Researcher: A loop lysine, followed directly by an arginine, marks this site on a DUF1987 family protein from a Sphingobacteriaceae bacterium. The binder is an antibody Fv.

Target: MENIFIKGTKRTPEISLKLNGFMSINGISIPEDATEFYRATMEWLDKYEKLDPENINLRINFVYINTTSTSMMLRILKKVFAVCSNKDNLKIVWTYETDDSDMFEQGKVLEKLVGHSFEFEQVDSLEDED

Starting design: VH: QVQLQQWGAGLLKPSETLSLTCGVYGESKSAPDWSWVRQPPGKRLEWIGEILDADTTYYHPSLKSRVTISLDMSKNQFSLNLTSVTAADTAVYFCARISPRMRGALYPWGQGTLVTVSS VL: DIQMTQSPSFVSASVGDRVTITCRASQGVSNLVAWYQQKPGKAPKLVIYAAKRLLSGVPSRFSGSGSGTEFTLTISSLQPEDFATYYCQHTLVNPSFGQGTKLEIK

The predicted pose of the binder on its target:
């Protein structure tokens, strides 16, 4: 099995899944069929579980996410926690922009539903101003 | 830096098919997404449709039955076909690049092509 | 589906004036708004993306703000080259444009 990279569009996120455990999901998720869009990610994670990975670092940065994608993200996050047998080496980072309290709250809802701690990282848009 | 140049016939009779091509020049970091937009004389910009990830298309509901957007990867060109034109289709037509990094903003734009449908 | 409404439709202003243009979305669009400048006979030019991010090469007198349903474009000190028509656009789902704001010299 190999690393997978899915190119982002204005309607679907960029997804990078690496065998070394560095993973990222970034952008906008409003696919018409979220189950179909995320199918490759779920299948990759099913195969990756058989390798018994030591470390997973998953960074998630959504600009916007619709309800069906949120449901798929819950399934993906539960799978990621199941894949890594050593929870001490598992890190989920939920990023959000300073002015995006809705994205922060969505991350908190998902954290509660998954039943495992995330790290929350604020991206300060004031640092990007010139 | 990406540049867009467009061409195609600018004068049509009713019931003909509008056919425009947009050529893509310069380097691109990834397979980009493309859009067509039109502007009737003196009116607002109107999104026609887009092609994402080289093969997934979305069209304005009022045009969906008549419009086709296609991509030719080998020529770095994308095209607009609009069938059964009427005078209401008279507009300046623009191709544009959709930038996911700019969160769907259109940059750059082609130079525009005035298409006139005679009455 | 999502309507963008600009106000005002028309601004008459002098060089050096500060101008603010407002755009309202019929539904929440997060920060997925772009602003374009268009001069007669020309293609639109991107000025602002992601509601407030300035395109490289655009003068710093242009600024954008807003999130959700209400967005503004501000020009802090008008220059002669700023007289044009300005459009907002949401980029969520099927994008749509506001009706435009024509900025003319007084």
């Amino acid at each position: 099995m190999e690393n997978i990279f899915i190119k982002g569009t204005k309607r679907t996120p960029e997804i990078s899944l690496k065998l070394n455990g560095f993973m990222s999901i970034n952008g906008i998720s409003i696919p018409e069929d979220a189950t179909e869009f995320y199918r490759a990610t779920m299948e990759w994670l099913d195969k990756y579980e058989k390798l018994d990975p030591e470390n997973i670092n998953l960074r998630i940065n959504f600009v916007y996410i619709n309800t069906t994608s949120t449901s798929m993200m819950l399934r993906i996050l539960k799978k990621v926690f199941a894949v890594c047998s050593n929870k001490d080496n598992l890190k989920i980072v939920w990023t959000y922009e300073t002015d995006d309290s809705d994205m922060f709250e969505q991350g908190k809802v998902l954290e509660k539903l998954v039943g495992h701690s995330f790290e929350f990282e604020q991206v300060d848009s004031l640092e990007d101003e010139d | 830096q990406v540049q867009l140049q467009q061409w195609g016939a600018g004068l049509l009779k009713p019931s003909e098919t509008l056919s425009l091509t947009c050529g893509v020049y310069g380097e691109s970091k990834s397979a980009p997404d493309w859009s067509w937009v039109r502007q009737p004389p003196g009116k607002r910009l109107e999104w026609i449709g887009e092609i994402l990830d080289a093969d997934t298309t979305y069209y304005h509901p009022s045009l969906k039955s008549r419009v086709t957007i296609s991509l030719d990867m080998s020529k770095n060109q994308f095209s607009l076909n609009l069938t059964s034109v009427t005078a209401a289709d008279t507009a300046v037509y623009f191709c544009a690049r959709i930038s996911p990094r700019m969160r769907g903003a259109l940059y750059p734009w082609g130079q525009g092509t005035l298409v006139t449908v005679s009455s | 589906d999502i309507q963008m409404t600009q106000s005002p439709s028309f601004v008459s202003a002098s060089v050096g004036d500060r101008v603010t243009i407002t755009c309202r979305a019929s539904q929440g669009v997060s920060n997925l708004v772009a602003w374009y400048q268009q001069k007669p006979g020309k293609a639109p030019k991107l000025v602002i993306y992601a509601a407030k991010r300035l395109l490289s090469g655009v003068p710093s007198r242009f600024s954008g703000s807003g999130s959700g349903t209400e967005f503004t474009l501000t020009i802090s000190s008008l220059q002669p080259e700023d007289f044009a028509t300005y459009y907002c656009q949401h980029t969520l789902v099927n994008p749509s444009f506001g009706q435009g704001t024509k900025l003319e010299i007084k």

Modeller: That lysine is Lys10, and both it and Arg11 form salt bridges with H:Glu50. H: and L: mark the binder's heavy and light chains, each numbered sequentially; unprefixed residues are the target's. All structures and binding outcomes here are computed, not measured.

Researcher: What comes of H:Tyr58→Gln in CDR-H2, L:Leu32→Phe in CDR-L1 and L:Lys52→Arg in CDR-L2?

Modeller: Predicted affinity falls sharply. Originally H:Tyr58 rests against Arg11 and Glu32, L:Leu32 meets Tyr64, and L:Lys52 pairs with Asp99. The variant has no reliable pose, so the cause is unclear.

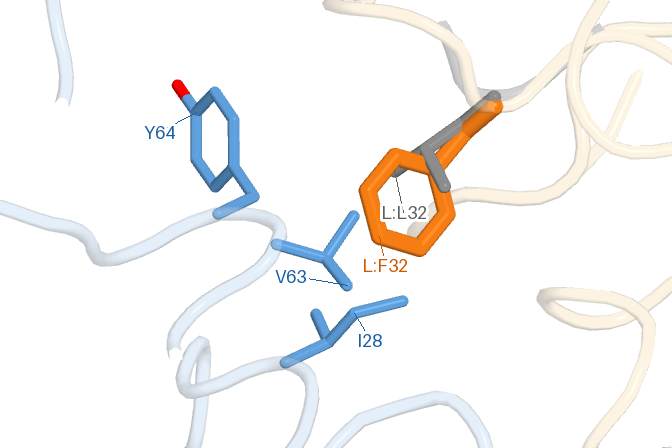
L:Leu32→Phe overlaid on the earlier pose, with the old side chain gray, the new one orange, and target residues Ile28, Val63 and Tyr64 blue. Only one of the repeated predictions is pictured each time, with dashes for its possible hydrogen bonds; a bond that most other predictions lack is treated as absent in the text.

Researcher: And H:Pro100→Leu in CDR-H3, L:Arg53→Gln in CDR-L2 and L:Leu92→Phe in CDR-L3?

Modeller: They are predicted to impair binding severely. The original residues contact Thr9, Glu97 and Asp128, and Ile30 and Tyr64, respectively. Glutamine cannot replace arginine's salt bridges, but with no dependable pose, that explanation is tentative.

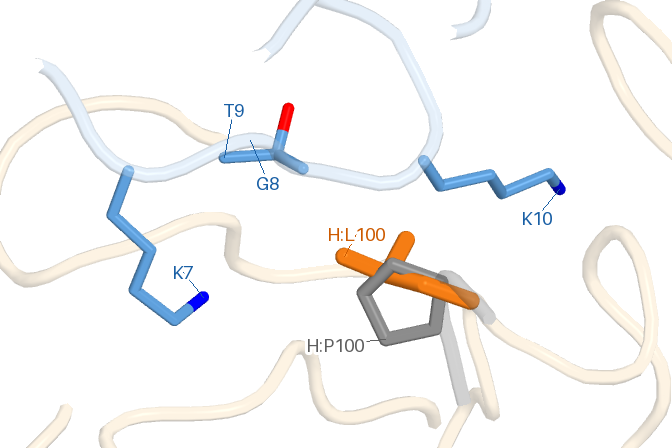
H:Pro100→Leu beside the target's Lys7 to Lys10.

Researcher: What about L:Ser30→Lys in CDR-L1 with L:Tyr49→Arg in the framework?

Modeller: This pair is predicted to stabilize the complex and becomes the incumbent, the best design so far. The lysine keeps serine's Tyr64 contact, adding a salt bridge to Asp100 and a hydrogen bond to Val63's backbone. The arginine pairs with Glu127 and Glu129, where tyrosine had no lasting contact. Positive charge probably suits these acidic loops.

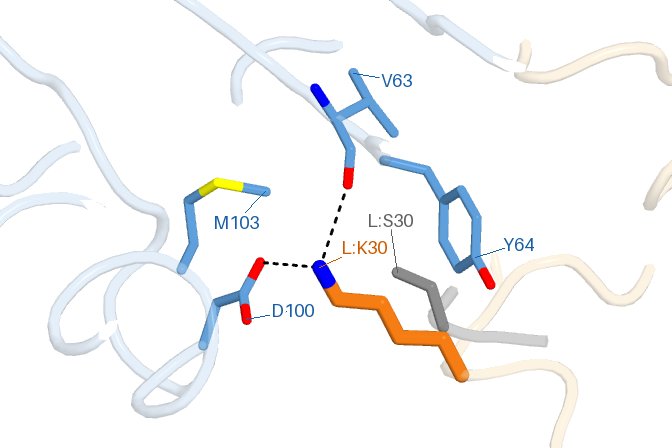
L:Ser30→Lys with Val63, Tyr64, Asp100 and Met103.

Researcher: How does the incumbent take H:Ala31→Asp in CDR-H1 and L:Val93→Gly in CDR-L3?

Modeller: Predicted affinity rises greatly, and both carry forward. Aspartate settles against Lys7, which alanine only grazes, plausibly helped by their opposite charges. Glycine retains valine's backbone hydrogen bonds to Lys10 and Arg11, suggesting that the side chain is dispensable. Neither substitution can be credited alone.

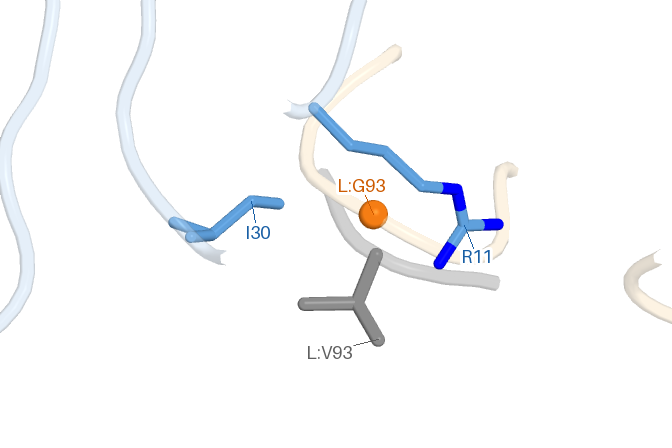
L:Val93→Gly near Arg11 and Ile30.

Researcher: What follows from H:Arg103→Gln in CDR-H3 and L:Pro95→Val in CDR-L3?

Modeller: The variant is far less likely to bind, by the model. Arginine lies against Val63 and pairs with Glu97, whereas glutamine merely brushes Leu126. L:Asn31 also loses its hydrogen bond to Glu97. Either residue at L:95 hardly reaches Lys10, so the vacated Val63 and Glu97 patch is the likelier cause.

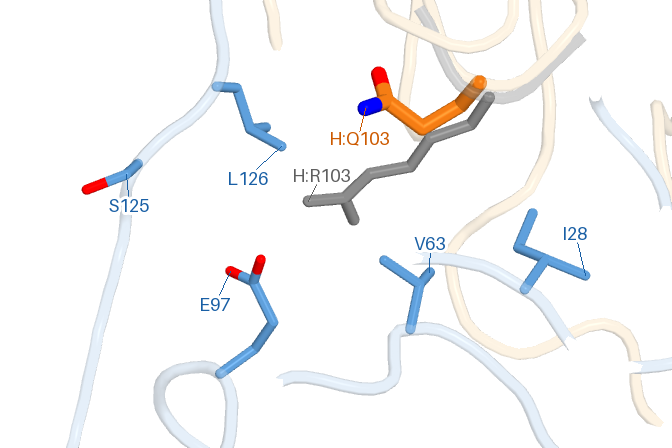
H:Arg103→Gln with Val63, Glu97 and Leu126.

Researcher: And H:Leu52→Tyr in CDR-H2 with L:Thr91→Glu in CDR-L3?

Modeller: Together they are predicted to destabilize the complex. Leucine covers Thr9, Lys10 and Arg11. Tyrosine keeps Thr9 and forms hydrogen bonds with Lys7 and Lys10, but the pose shifts, loosening H:Asp31 from Lys7 and H:Glu50 from Lys10. The ring may be too bulky. Glutamate, like threonine, scarcely meets Lys10.

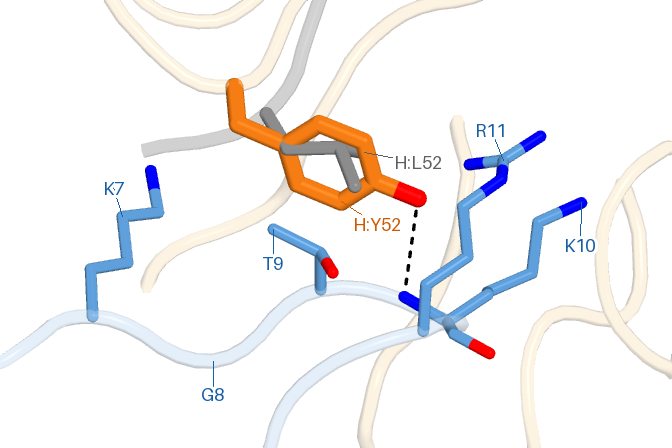
H:Leu52→Tyr near Lys7 to Arg11, with the old binder overlaid on the new pose.

Researcher: What do H:Pro100→Gln and L:Gly93→Glu do?

Modeller: Predicted affinity falls a long way. Glutamine keeps proline's Thr9 contact and hydrogen-bonds to Gly8's backbone. Glutamate leans on Ile30 but loses glycine's backbone bonds to Lys10 and Arg11. Those bonds, which valine also makes, may matter more than a negative charge near the basic loop.

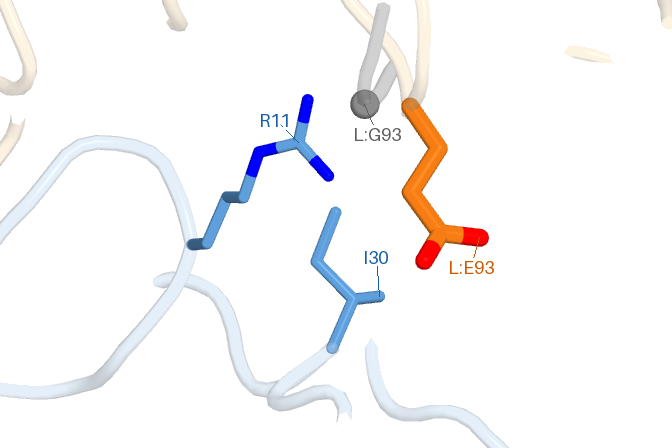
L:Gly93→Glu beside Arg11 and Ile30.

Researcher: How about H:Asp33→Lys in CDR-H1 with H:Leu52→Pro?

Modeller: They are predicted to impair binding. The charge reversal removes a salt bridge to Lys7, and the new lysine finds no stable partner. Proline retains only Lys10 of leucine's contacts, while H:Glu50 and H:Ile98 stop nestling against it. The hold on the basic loop seems to weaken.

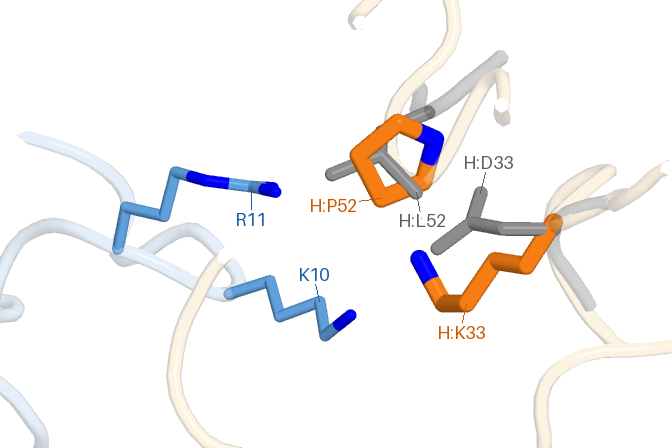
H:Leu52→Pro and H:Asp33→Lys near Lys10 and Arg11, with the old binder overlaid on the new pose.

Researcher: And H:Tyr58→His with L:Pro95→Ser?

Modeller: Predicted affinity is about unchanged, and the incumbent stays. Histidine lies against Arg11 as tyrosine does, so another flat ring apparently serves. Serine, like proline, makes only glancing contact with Lys10.

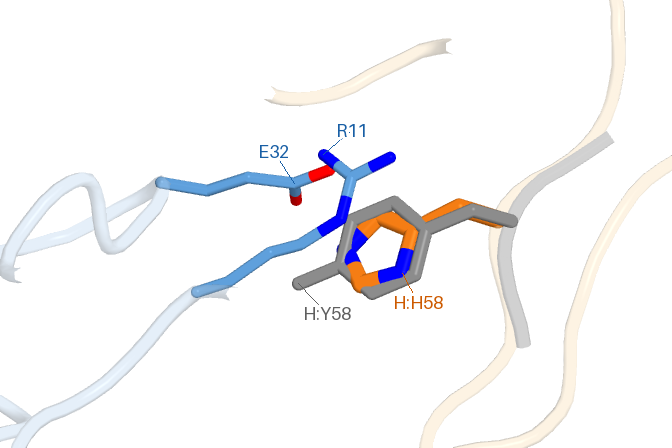
H:Tyr58→His with Arg11 and Glu32.

Researcher: What happens with H:Pro100→Val, H:Arg101→Lys and H:Arg103→Tyr, all in CDR-H3?

Modeller: The variant is more likely to bind, by the model, and becomes the incumbent. Valine preserves the Gly8 and Thr9 contacts. Lysine trades contacts with Asp128 and Glu129 for a backbone-to-backbone hydrogen bond with Asp128 and contact with Asp130. Tyrosine keeps Val63, replaces the Glu97 salt bridge with a hydrogen bond, and lies along Leu126 and Glu127, bonding to their backbones. Reach and polarity may thus matter more than charge at H:103, though the trial isolates no substitution.

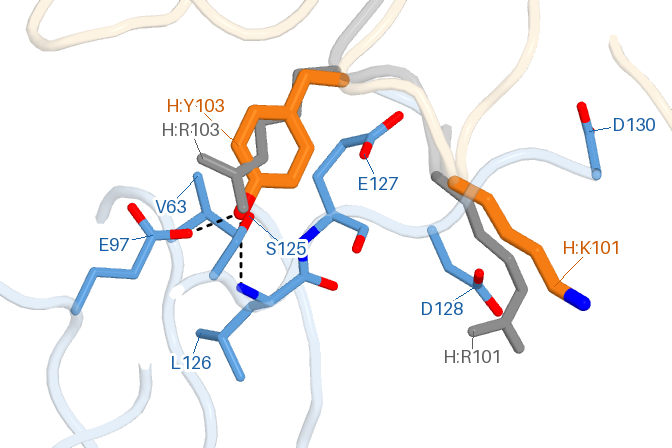
H:Arg103→Tyr and H:Arg101→Lys with Val63, Glu97, Leu126, Glu127, Asp128 and Asp130.

Researcher: What of H:Asp33→Thr with L:Leu32→Phe?

Modeller: A large destabilization of the complex is predicted. Threonine forfeits the Lys7 salt bridge. Phenylalanine adds Val63 to leucine's Ile28 and Tyr64 contacts, yet CDR-H3 lets go of Asp130. Both variants lacking H:Asp33 fare worse, but so do both carrying L:Phe32, so either could be responsible.

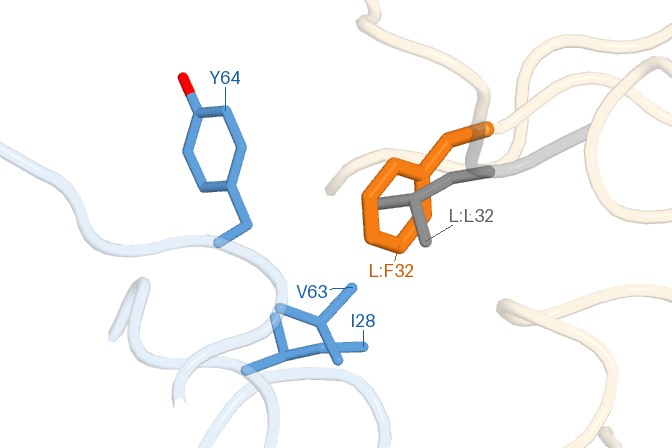
L:Leu32→Phe with Ile28, Val63 and Tyr64.

Researcher: And H:Lys101→Tyr with L:Pro95→Tyr?

Modeller: Predicted affinity falls. H:Tyr101 only skims Glu14 and Glu129, giving up lysine's hold on Asp128 and Asp130, and neighbouring CDR-H3 contacts with this acidic tail disappear. L:Tyr95 meets Lys10 more fully than proline, apparently without compensating.

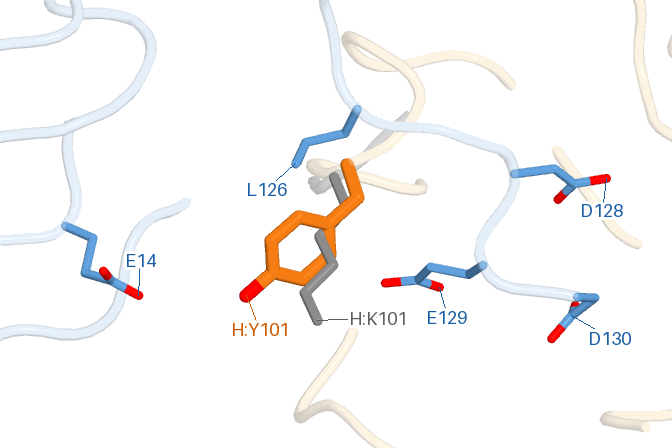
H:Lys101→Tyr near Glu14, Asp128, Glu129 and Asp130.

Researcher: How do H:Tyr58→Ile and, in CDR-H3, H:Gly104→Asp fare?

Modeller: The model makes this variant much less likely to bind. Isoleucine keeps Arg11 but loses Glu32. Aspartate presses against Lys10, which glycine hardly touches, while CDR-H3 loses contacts with Thr9, Asp128 and Asp130. A side chain at H:104 may distort that loop, although the missing ring at H:58 could contribute.

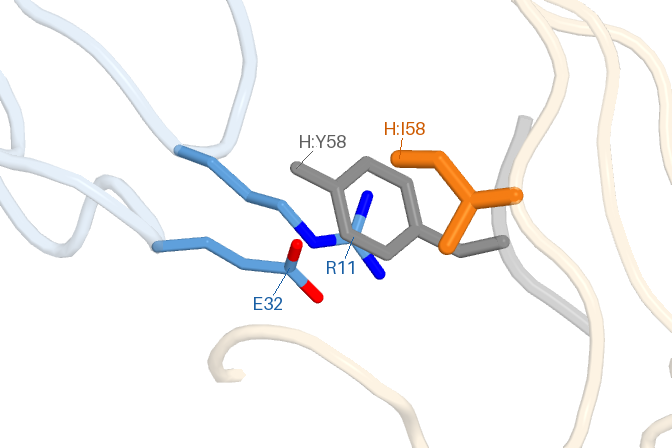
H:Tyr58→Ile beside Arg11 and Glu32.

Researcher: What about L:Arg49→Val, L:Ser56→Arg in CDR-L2, and L:Leu92→Gly?

Modeller: They are predicted to impair binding greatly. Valine touches Leu126 but gives up the Glu127 and Glu129 salt bridges. L:Arg56 loses serine's hydrogen bonds to Glu129 and finds no steady replacement, so added positive charge seems to need the right placement. Glycine removes leucine's packing against Ile30 and Tyr64.

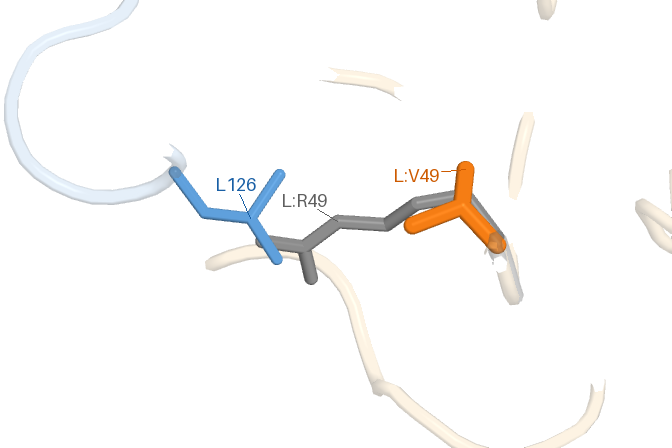
L:Arg49→Val near Leu126, with the old binder overlaid on the new pose.

Researcher: Which design is best overall?

Modeller: The incumbent carrying H:Asp31, H:Val100, H:Lys101, H:Tyr103, L:Lys30, L:Arg49 and L:Gly93. Its predicted affinity is far above the starting design's, and its interface is modelled with confidence.

Final design: VH: QVQLQQWGAGLLKPSETLSLTCGVYGESKSDPDWSWVRQPPGKRLEWIGEILDADTTYYHPSLKSRVTISLDMSKNQFSLNLTSVTAADTAVYFCARISVKMYGALYPWGQGTLVTVSS VL: DIQMTQSPSFVSASVGDRVTITCRASQGVKNLVAWYQQKPGKAPKLVIRAAKRLLSGVPSRFSGSGSGTEFTLTISSLQPEDFATYYCQHTLGNPSFGQGTKLEIK

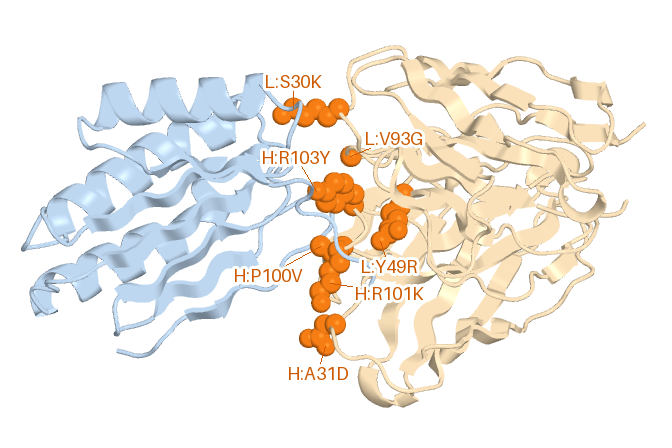
The whole complex, with the target pale blue, the binder pale orange, and side chains that differ from the start as orange spheres.

Researcher: What does this target want from a binder?

Modeller: The predictions favor matching each region's charge. The basic loop from Lys7 to Arg11 suits acids at H:31, H:33 and H:50, leucine at H:52, a ring at H:58, and glycine at L:93 with its backbone bonds intact. Asp99, Asp100 and the acidic tail suit basic side chains at L:30, L:49, L:52, L:53 and H:101, plus serine at L:56. Between them, leucines at L:32 and L:92 cover Ile28, Ile30 and Tyr64, while tyrosine at H:103 spans Val63, Glu97 and the tail.

The predictions argue against removing salt bridges without replacement, adding bulk at H:52, H:104 or L:32, and shrinking L:92. Because substitutions come in groups, these preferences remain inferences.